The binder covered a patch of loops on a carbonyl reductase from Lactobacillaceae, a surface where aromatic and aliphatic side chains lay among polar groups. It was a helical minibinder of 87 residues. All structures and binding outcomes here were computational estimates, and none was measured.

Target sequence: MKQAFVTGGNKGLGFEIAKQLGQQGWQVIIGSRDAKRGEEAVNQLRAAGLEEPQSVELDLSNSQTIQAAAKTITDNYHELQLLVNNAGIPGDMRVAGIETTMADLRETMEVNFFGTFELTQALFPLLKQNQGQVANITIPTTPNKLFNPFAYQTSKGAQNVMTTSLATLFETTDTPVEIFSVHPGPVSTDLNGNLQADFMQSAEEAAAGVVRLITSEEPKQGAFLEVKPAIG

Starting binder sequence: SEEALNQFEISMFSAILEDYLKGLVNPEYAERLEELVKKYKNDPDKFVDGLAELLRESVFDKEKAERLIEQAREFKEKLKEKAKKMQ

Predicted complex (target, then binder):
């Protein structure tokens, strides 16, 4: 059975990505900052009919939890073929560009970029062994004129650069790991007050697009893929 | 502050709406939406009133325009509720 690890998989988009991968026959492991919330999510996944869903504690701001999670996965889930880097924090989205505090920027970069890279690096030997994939859930690097939260935007831009840089390395060294970015489009979440609109997706709808792009057979090395929202 | 909340929510809503409307309506809508945000980012009532006018002029499908307007009004009411909870 193919195995997938989804970070931030205890709620929202990450939960739906894990659920829908499981419905396609993957064994899913979810990462959660809170062990209790991870177990609650596993119970929901099991109730939905997934075969042996699991959770591991993962706090991307804490290197010890990253290394422990990577060791647990490497020791117990030898068929890992997919890492979905979905976990992240928004930073202070109310502060524009130059006024972003260094504390907010450092915290956001720590979770969204440094922690994500550390996890990817720690799992790379296993993914290489299995000819696996890394999907980074990001946003376009080019900012929107109307809404450009600097810490979040910058951290996700760094993920996109990481993606293309590692993809170039893997291509030029014939390394059998595929790494790419996926932008899910706008999703109704707690961050936007669960906004319901024709231009918003539910987590379920967005996850369907993300899973379709991840599981497509087309080559995706270094790509920035986008889920297209429904345009009526 | 209420002012900061309004600016954040209106800017985020407008950015998503702008991306959605791209390719559906005349490109001039983007400048009008940006001006509307700049002028009324601290006044949800006037923002949504102006947005309703913009959508009726710009969105060809009248049923879609009215649906988007209703969604904007719901956004406004939720934003006002959040502002009250901050007090």
């Amino acid at each position: 059975m193919k195995q997938a690890f989804v970070t931030g998989g205890n709620k929202g988009l990450g939960f739906e990505i894990a659920k829908q991968l499981g419905q396609q026959g993957w064994q899913v492991i979810i990462g959660s900052r809170d062990a209790k919330r991870g177990e609650e999510a596993v119970n929901q996944l099991r109730a939905a009919g997934l075969e042996e869903p699991q959770s591991v504690e993962l706090d991307l701001s804490n290197s010890q939890t990253i290394q422990a999670a990577a060791k647990t996965i490497t020791d117990n889930y030898h068929e890992l073929q997919l890492l979905v880097n979905n976990a992240g924090i928004p930073g202070d989205m109310r502060v524009a560009g130059i006024e972003t505090t260094m504390a907010d920027l450092r915290e956001t970069m720590e979770v969204n970029f440094f922690g994500t890279f550390e996890l990817t690096q720690a799992l790379f030997p296993l993914l290489k062994q299995n000819q696996g994939q890394v999907a980074n859930i990001t946003i376009p690097t080019t900012p929107n004129k109307l809404f450009n939260p600097f810490a979040y935007q910058t951290s996700k831009g760094a993920q996109n650069v990481m993606t293309t840089s590692l993809a170039t390395l893997f291509e030029t060294t014939d390394t059998p790991v595929e790494i790419f970015s996926v932008h899910p489009g706008p999703v109704s979440t707690d961050l936007n007050g669960n906004l319901q609109a024709d231009f918003m997706q539910s987590a379920e709808e967005a996850a369907a697009g993300v899973v379709r792009l991840i599981t497509s057979e087309e080559p995706k090395q270094g790509a920035f893929l986008e889920v297209k929202p429904a345009i009526g | 502050s209420e002012e900061a909340l309004n600016q954040f929510e209106i800017s985020m809503f407008s950015a998503i709406l702008e991306d959605y409307l791209k390719g559906l309506v005349n490109p001039e809508y983007a400048e009008r939406l940006e001006e509307l945000v700049k002028k009324y980012k601290n006044d949800p009532d006037k923002f949504v009133d102006g947005l309703a006018e913009l959508l009726r002029e710009s969105v060809f499908d009248k049923e879609k325009a009215e649906r988007l307007i209703e969604q904007a009004r719901e956004f406004k009411e939720k934003l006002k509720e959040k502002a009250k909870k901050m007090q």

Binder helix 1 ran across target residues M93, R94, F147 and F199, helix 2 met target L146, and helix 4 lay beside target D198. Each mutant was compared with the parent sequence, meaning the best design up to that point.

## Mutant 1: position 17

The substitution L to S at position 17 replaced a helix 1 leucine that rested against target F199. The mutant ranked far lower and was dropped. It could not be placed reliably on the target, so its contacts were unknown. A small, polar serine probably could not supply the leucine's hydrophobic packing.

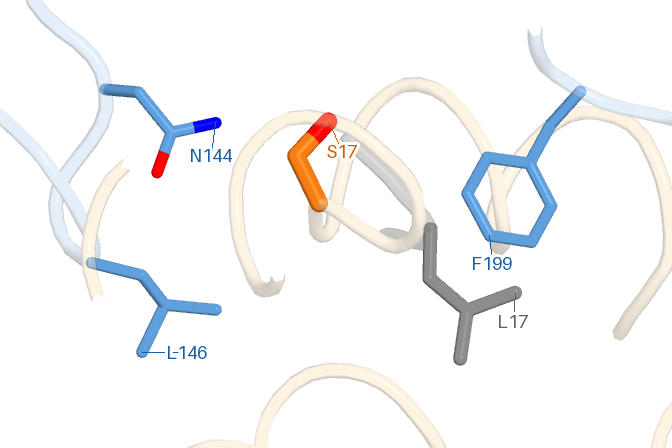
L to S at position 17, overlaid on the parent's pose, with the old side chain gray, the new one orange and target N144, L146 and F199 blue. Throughout, dashed lines are the polar contacts of just the one model drawn; a bond that most other predictions lack is treated as absent in the text.

## Mutant 2: position 8

In helix 1, F to R at position 8 exchanged a ring that touched target M93, R94 and F147. Predicted binding was greatly reduced, and the parent sequence stayed. The arginine reached only R94, and binder L24 lost contact with target I231. Lost aromatic packing and a positive charge beside R94 were both plausible costs.

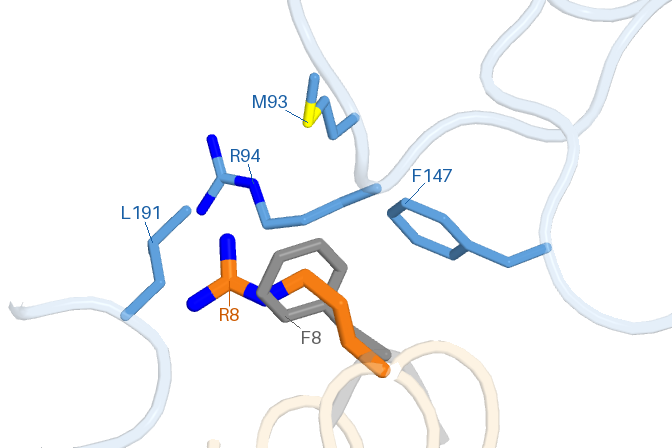
F to R at position 8, with target M93, R94, F147 and L191.

## Mutant 3: positions 9 and 24

This mutant combined E to M at position 9 with L to Q at position 24. The glutamate, in helix 1, had no consistent target partner, while the loop leucine touched target I231. The mutant ranked higher and became the parent sequence.

Binder M9 now lay against target N192, and Q24 made no lasting contact. Binder F8 gained target L191 and binder F75 gained target L195, while binder K64 lost its hydrogen bond to the backbone of target G232. Broader packing around N192 may have helped, but neither substitution was tested alone.

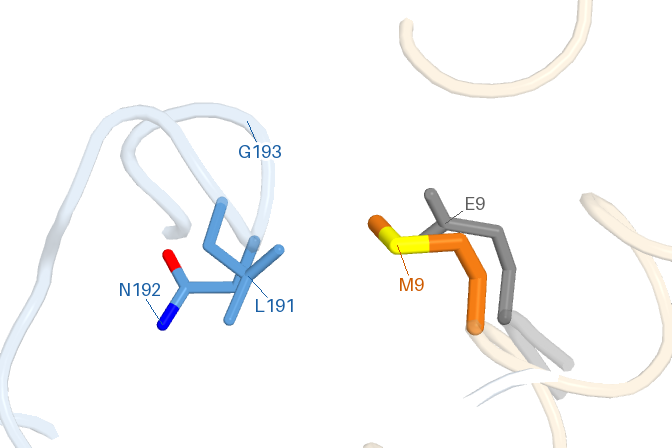
E to M at position 9, with target L191, N192 and G193.

## Mutant 4: position 17

With L to Y at position 17, an aromatic ring replaced the leucine beside target F199. Predicted binding was sharply reduced, so leucine remained. No dependable model of the complex emerged, perhaps because tyrosine was too bulky for the space.

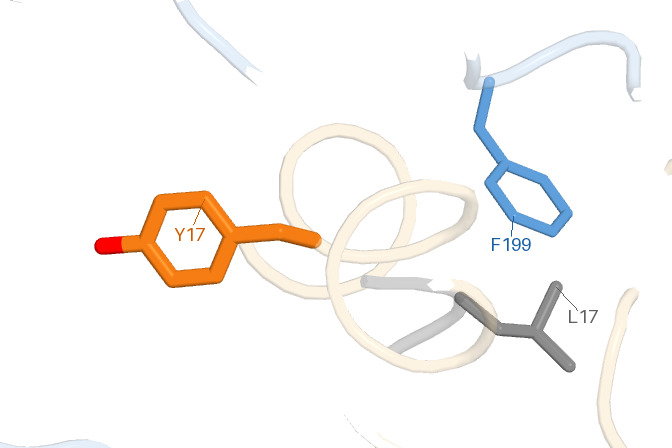
L to Y at position 17, overlaid on the parent's pose beside target F199.

## Mutant 5: position 15

The substitution A to G at position 15 trimmed a helix 1 residue that touched target N144 and L146. Predicted binding was essentially unchanged, and alanine was kept. Glycine gave up that packing but made a backbone hydrogen bond to N144, which may have offset the loss.

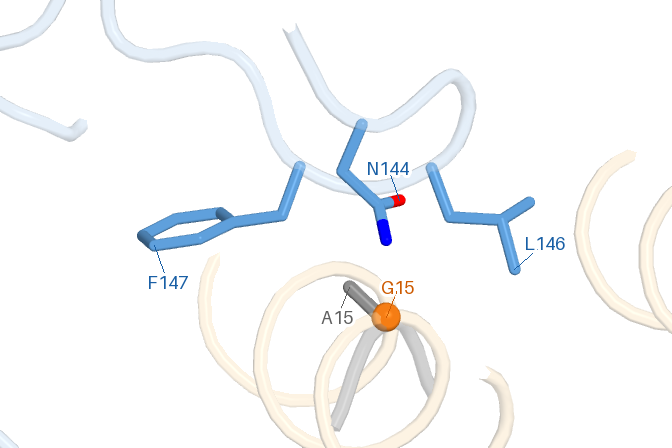
A to G at position 15, with target N144, L146 and F147.

## Mutant 6: positions 5 and 20

Helix 1 received both L to I at position 5 and Y to T at position 20. The leucine had grazed target R94, and the tyrosine had covered target D198 and F199. This mutant ranked lower and was set aside.

Binder I5 had no persistent contact, and T20 retained only F199. The shorter reach of threonine was a likely cause, although the effects could not be separated, and both new residues were β-branched, a shape that helices tend to disfavor.

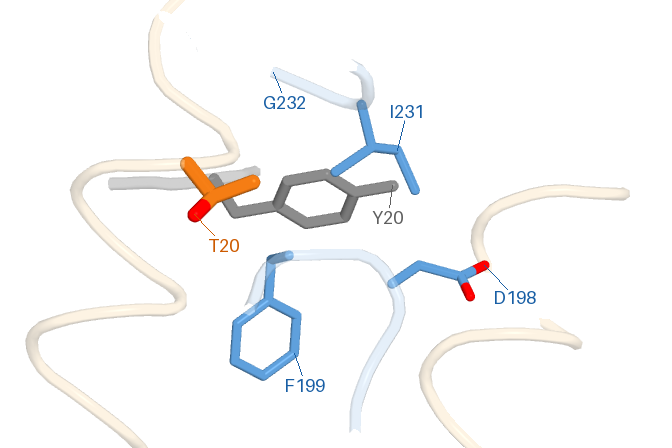
Y to T at position 20, with target D198, F199, I231 and G232.

## Mutant 7: position 82

In helix 4, K to Y at position 82 replaced a lysine that brushed target D190 and L191. The mutant ranked about level with the parent sequence and was not adopted. Tyrosine only skimmed D190, suggesting that its ring found little surface to cover.

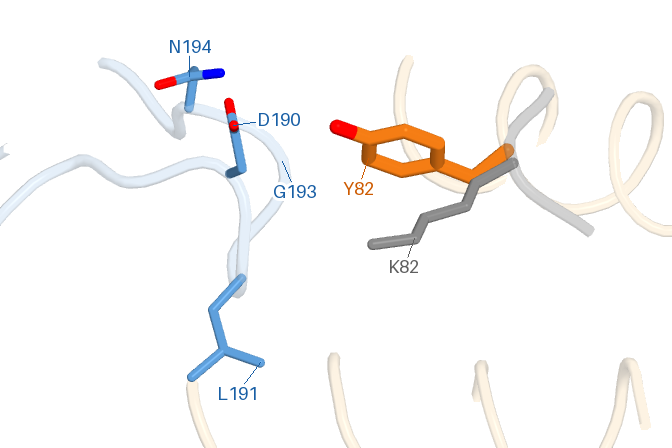
K to Y at position 82, with target D190, L191, G193 and N194.

## Mutant 8: position 12

The substitution M to T at position 12 shortened a helix 1 side chain lying against target F147 and N192. Predicted binding was reduced, and methionine stayed. Threonine lost N192 and scarcely reached F147, so it was probably too short to bridge them. A new hydrogen bond from binder K78 to the backbone of target N194 apparently did not compensate.

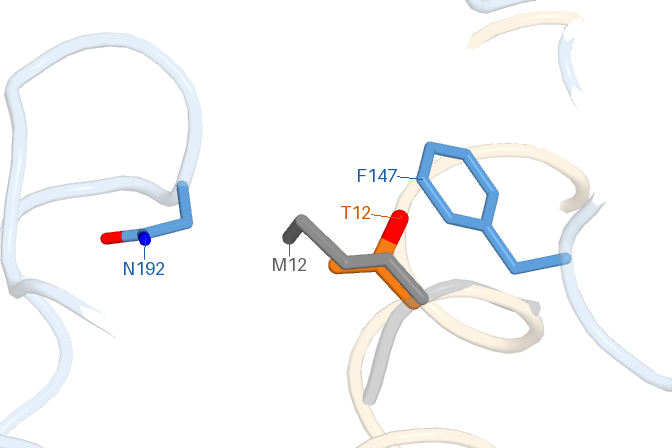
M to T at position 12, with target F147 and N192.

## Mutant 9: position 17

Next, L to V at position 17 exchanged the leucine against target F199 for a smaller hydrophobic residue. The mutant ranked far lower and was discarded. Valine still touched F199, and binder Y20 gained target I231, so the contacts did not explain the result. Leucine's shape or stronger helical preference may have mattered.

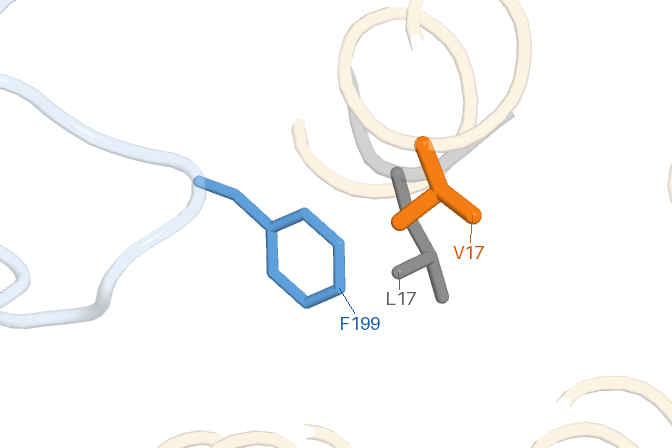
L to V at position 17, with target F199.

## Mutant 10: position 16

The substitution I to F at position 16 enlarged a helix 1 residue seated among target P186, F199 and M200. Predicted binding was improved, and F16 joined M9 and Q24 in the parent sequence. The ring kept the same partners and probably filled this nonpolar site more completely, as aromatic faces pair well with proline, methionine and other rings.

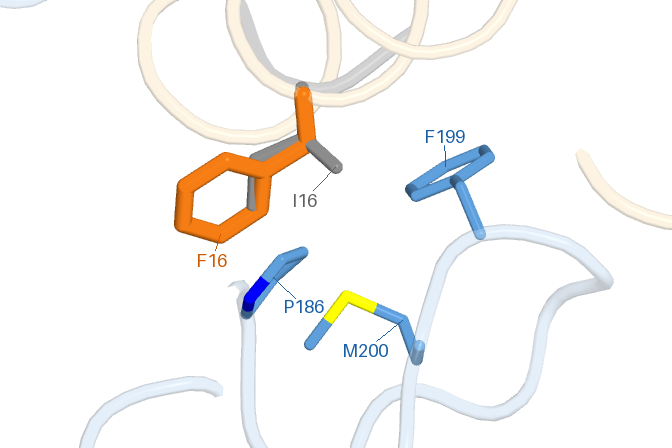
I to F at position 16, with target P186, F199 and M200.

## Mutant 11: position 71

In helix 4, Q to F at position 71 replaced a glutamine that touched target A197 and hydrogen-bonded to the backbone and side chain of target D198. The mutant ranked much lower, so glutamine was retained. Phenylalanine leaned on both residues without hydrogen bonding, and binder R67 no longer packed against D198. A nonpolar ring was presumably a poor partner for this acidic spot.

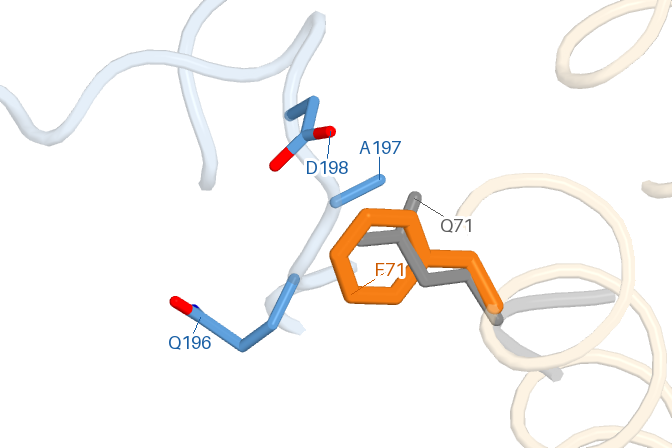
Q to F at position 71, with target Q196, A197 and D198.

## Mutant 12: position 82

With K to M at position 82, an uncharged chain replaced a lysine now in faint contact with target D190, L191 and G193. The mutant ranked higher and became the parent sequence. Methionine settled against G193. Its flexible, nonpolar chain may have fitted the glycine backbone better than either charged lysine or the rigid tyrosine tried in an earlier parent.

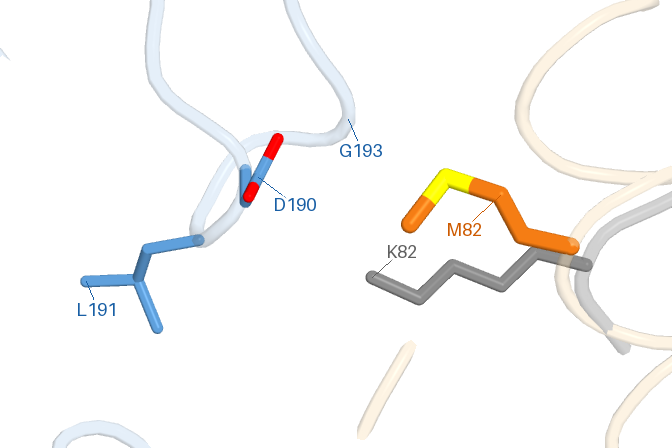
K to M at position 82, with target D190, L191 and G193.

## Mutant 13: positions 8 and 78

This mutant paired F to Q at position 8 with K to Y at position 78. The phenylalanine had touched target M93, R94, F147 and L191, and the helix 4 lysine had hydrogen-bonded to the backbone of target G193. Predicted binding was greatly reduced, and neither substitution was kept.

Binder Q8 held only M93 and R94, Y78 traded the hydrogen bond for packing against G193, and M82 lost its contact there. The earlier arginine result pointed to the missing ring at position 8, but either substitution could have contributed.

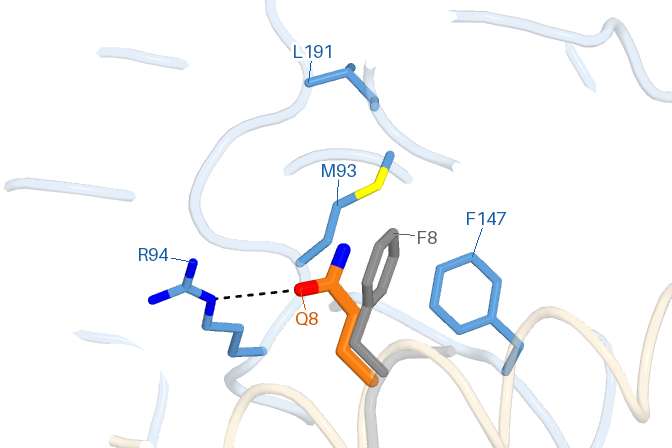
F to Q at position 8, with target M93, R94, F147 and L191.

## Mutant 14: position 17

The substitution L to T at position 17 altered the leucine adjoining target F199. The mutant ranked lower, leaving the parent sequence in place. Threonine made only glancing contact with F199, consistent with a preference for leucine's size and shape. The contacts did not show why it cost less than valine, which had been tested in a different parent.

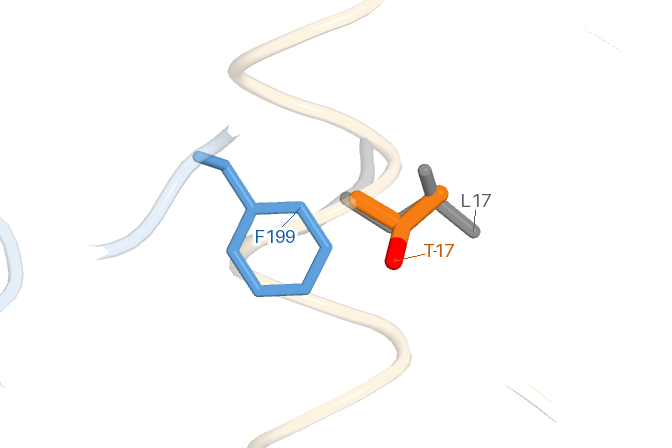
L to T at position 17, with target F199.

## Mutant 15: position 12

With M to R at position 12, a charged residue replaced the methionine spanning target F147 and N192. Predicted binding was strongly reduced, and the substitution was dropped. Arginine kept F147 but lost N192, and binder S11 lost its hydrogen bond to the backbone of target L146. Together with the threonine result, this suggested that the site favored both length and nonpolar character.

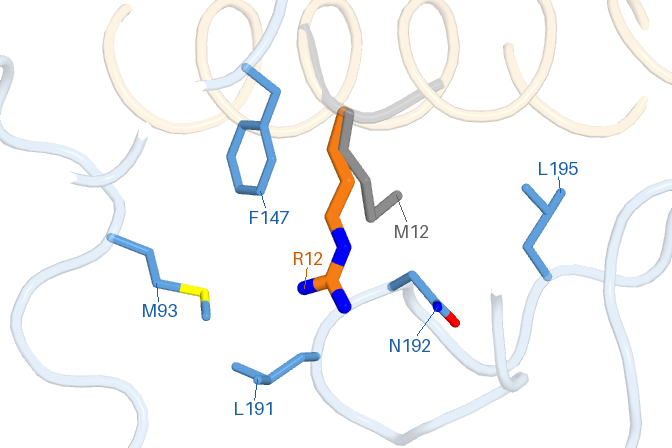
M to R at position 12, with target M93, F147, L191, N192 and L195.

## The resulting design and the target's preferences

The best design was mutant 12, which ranked far higher than the start and had a confidently predicted interface. It carried E to M at position 9, I to F at position 16, L to Q at position 24 and K to M at position 82.

Final binder sequence: SEEALNQFMISMFSAFLEDYLKGQVNPEYAERLEELVKKYKNDPDKFVDGLAELLRESVFDKEKAERLIEQAREFKEKLKEMAKKMQ

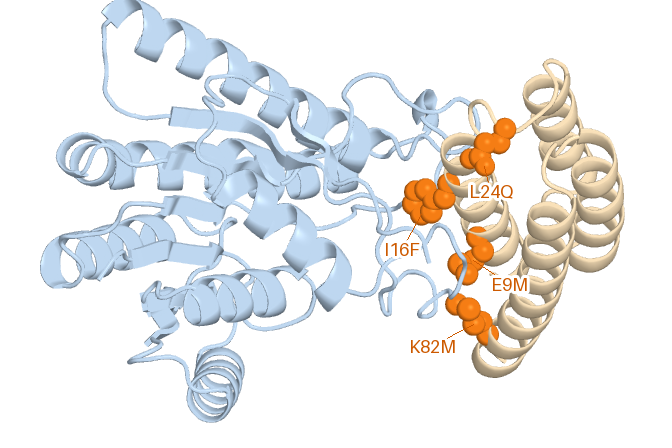
The final complex, with the target pale blue, the binder pale orange and side chains that differ from the start as orange spheres.

The predictions favored a closely fitted hydrophobic face on binder helix 1. This meant phenylalanine at position 8 against target M93, R94, F147 and L191, methionine at 12 between target F147 and N192, and phenylalanine at 16 among target P186, F199 and M200. Leucine at 17, beside F199, outranked every alternative tried. Support for binder M9, Y20, Q24 and K78 came only from paired substitutions, while position 15 tolerated alanine or glycine.

On helix 4, the predictions favored a hydrogen-bonding glutamine at 71 facing target D198 and a flexible, nonpolar methionine at 82 against target G193. They disfavored arginine at 8 or 12, a short polar residue at 12, small, β-branched or bulky replacements at 17, and a nonpolar ring at 71.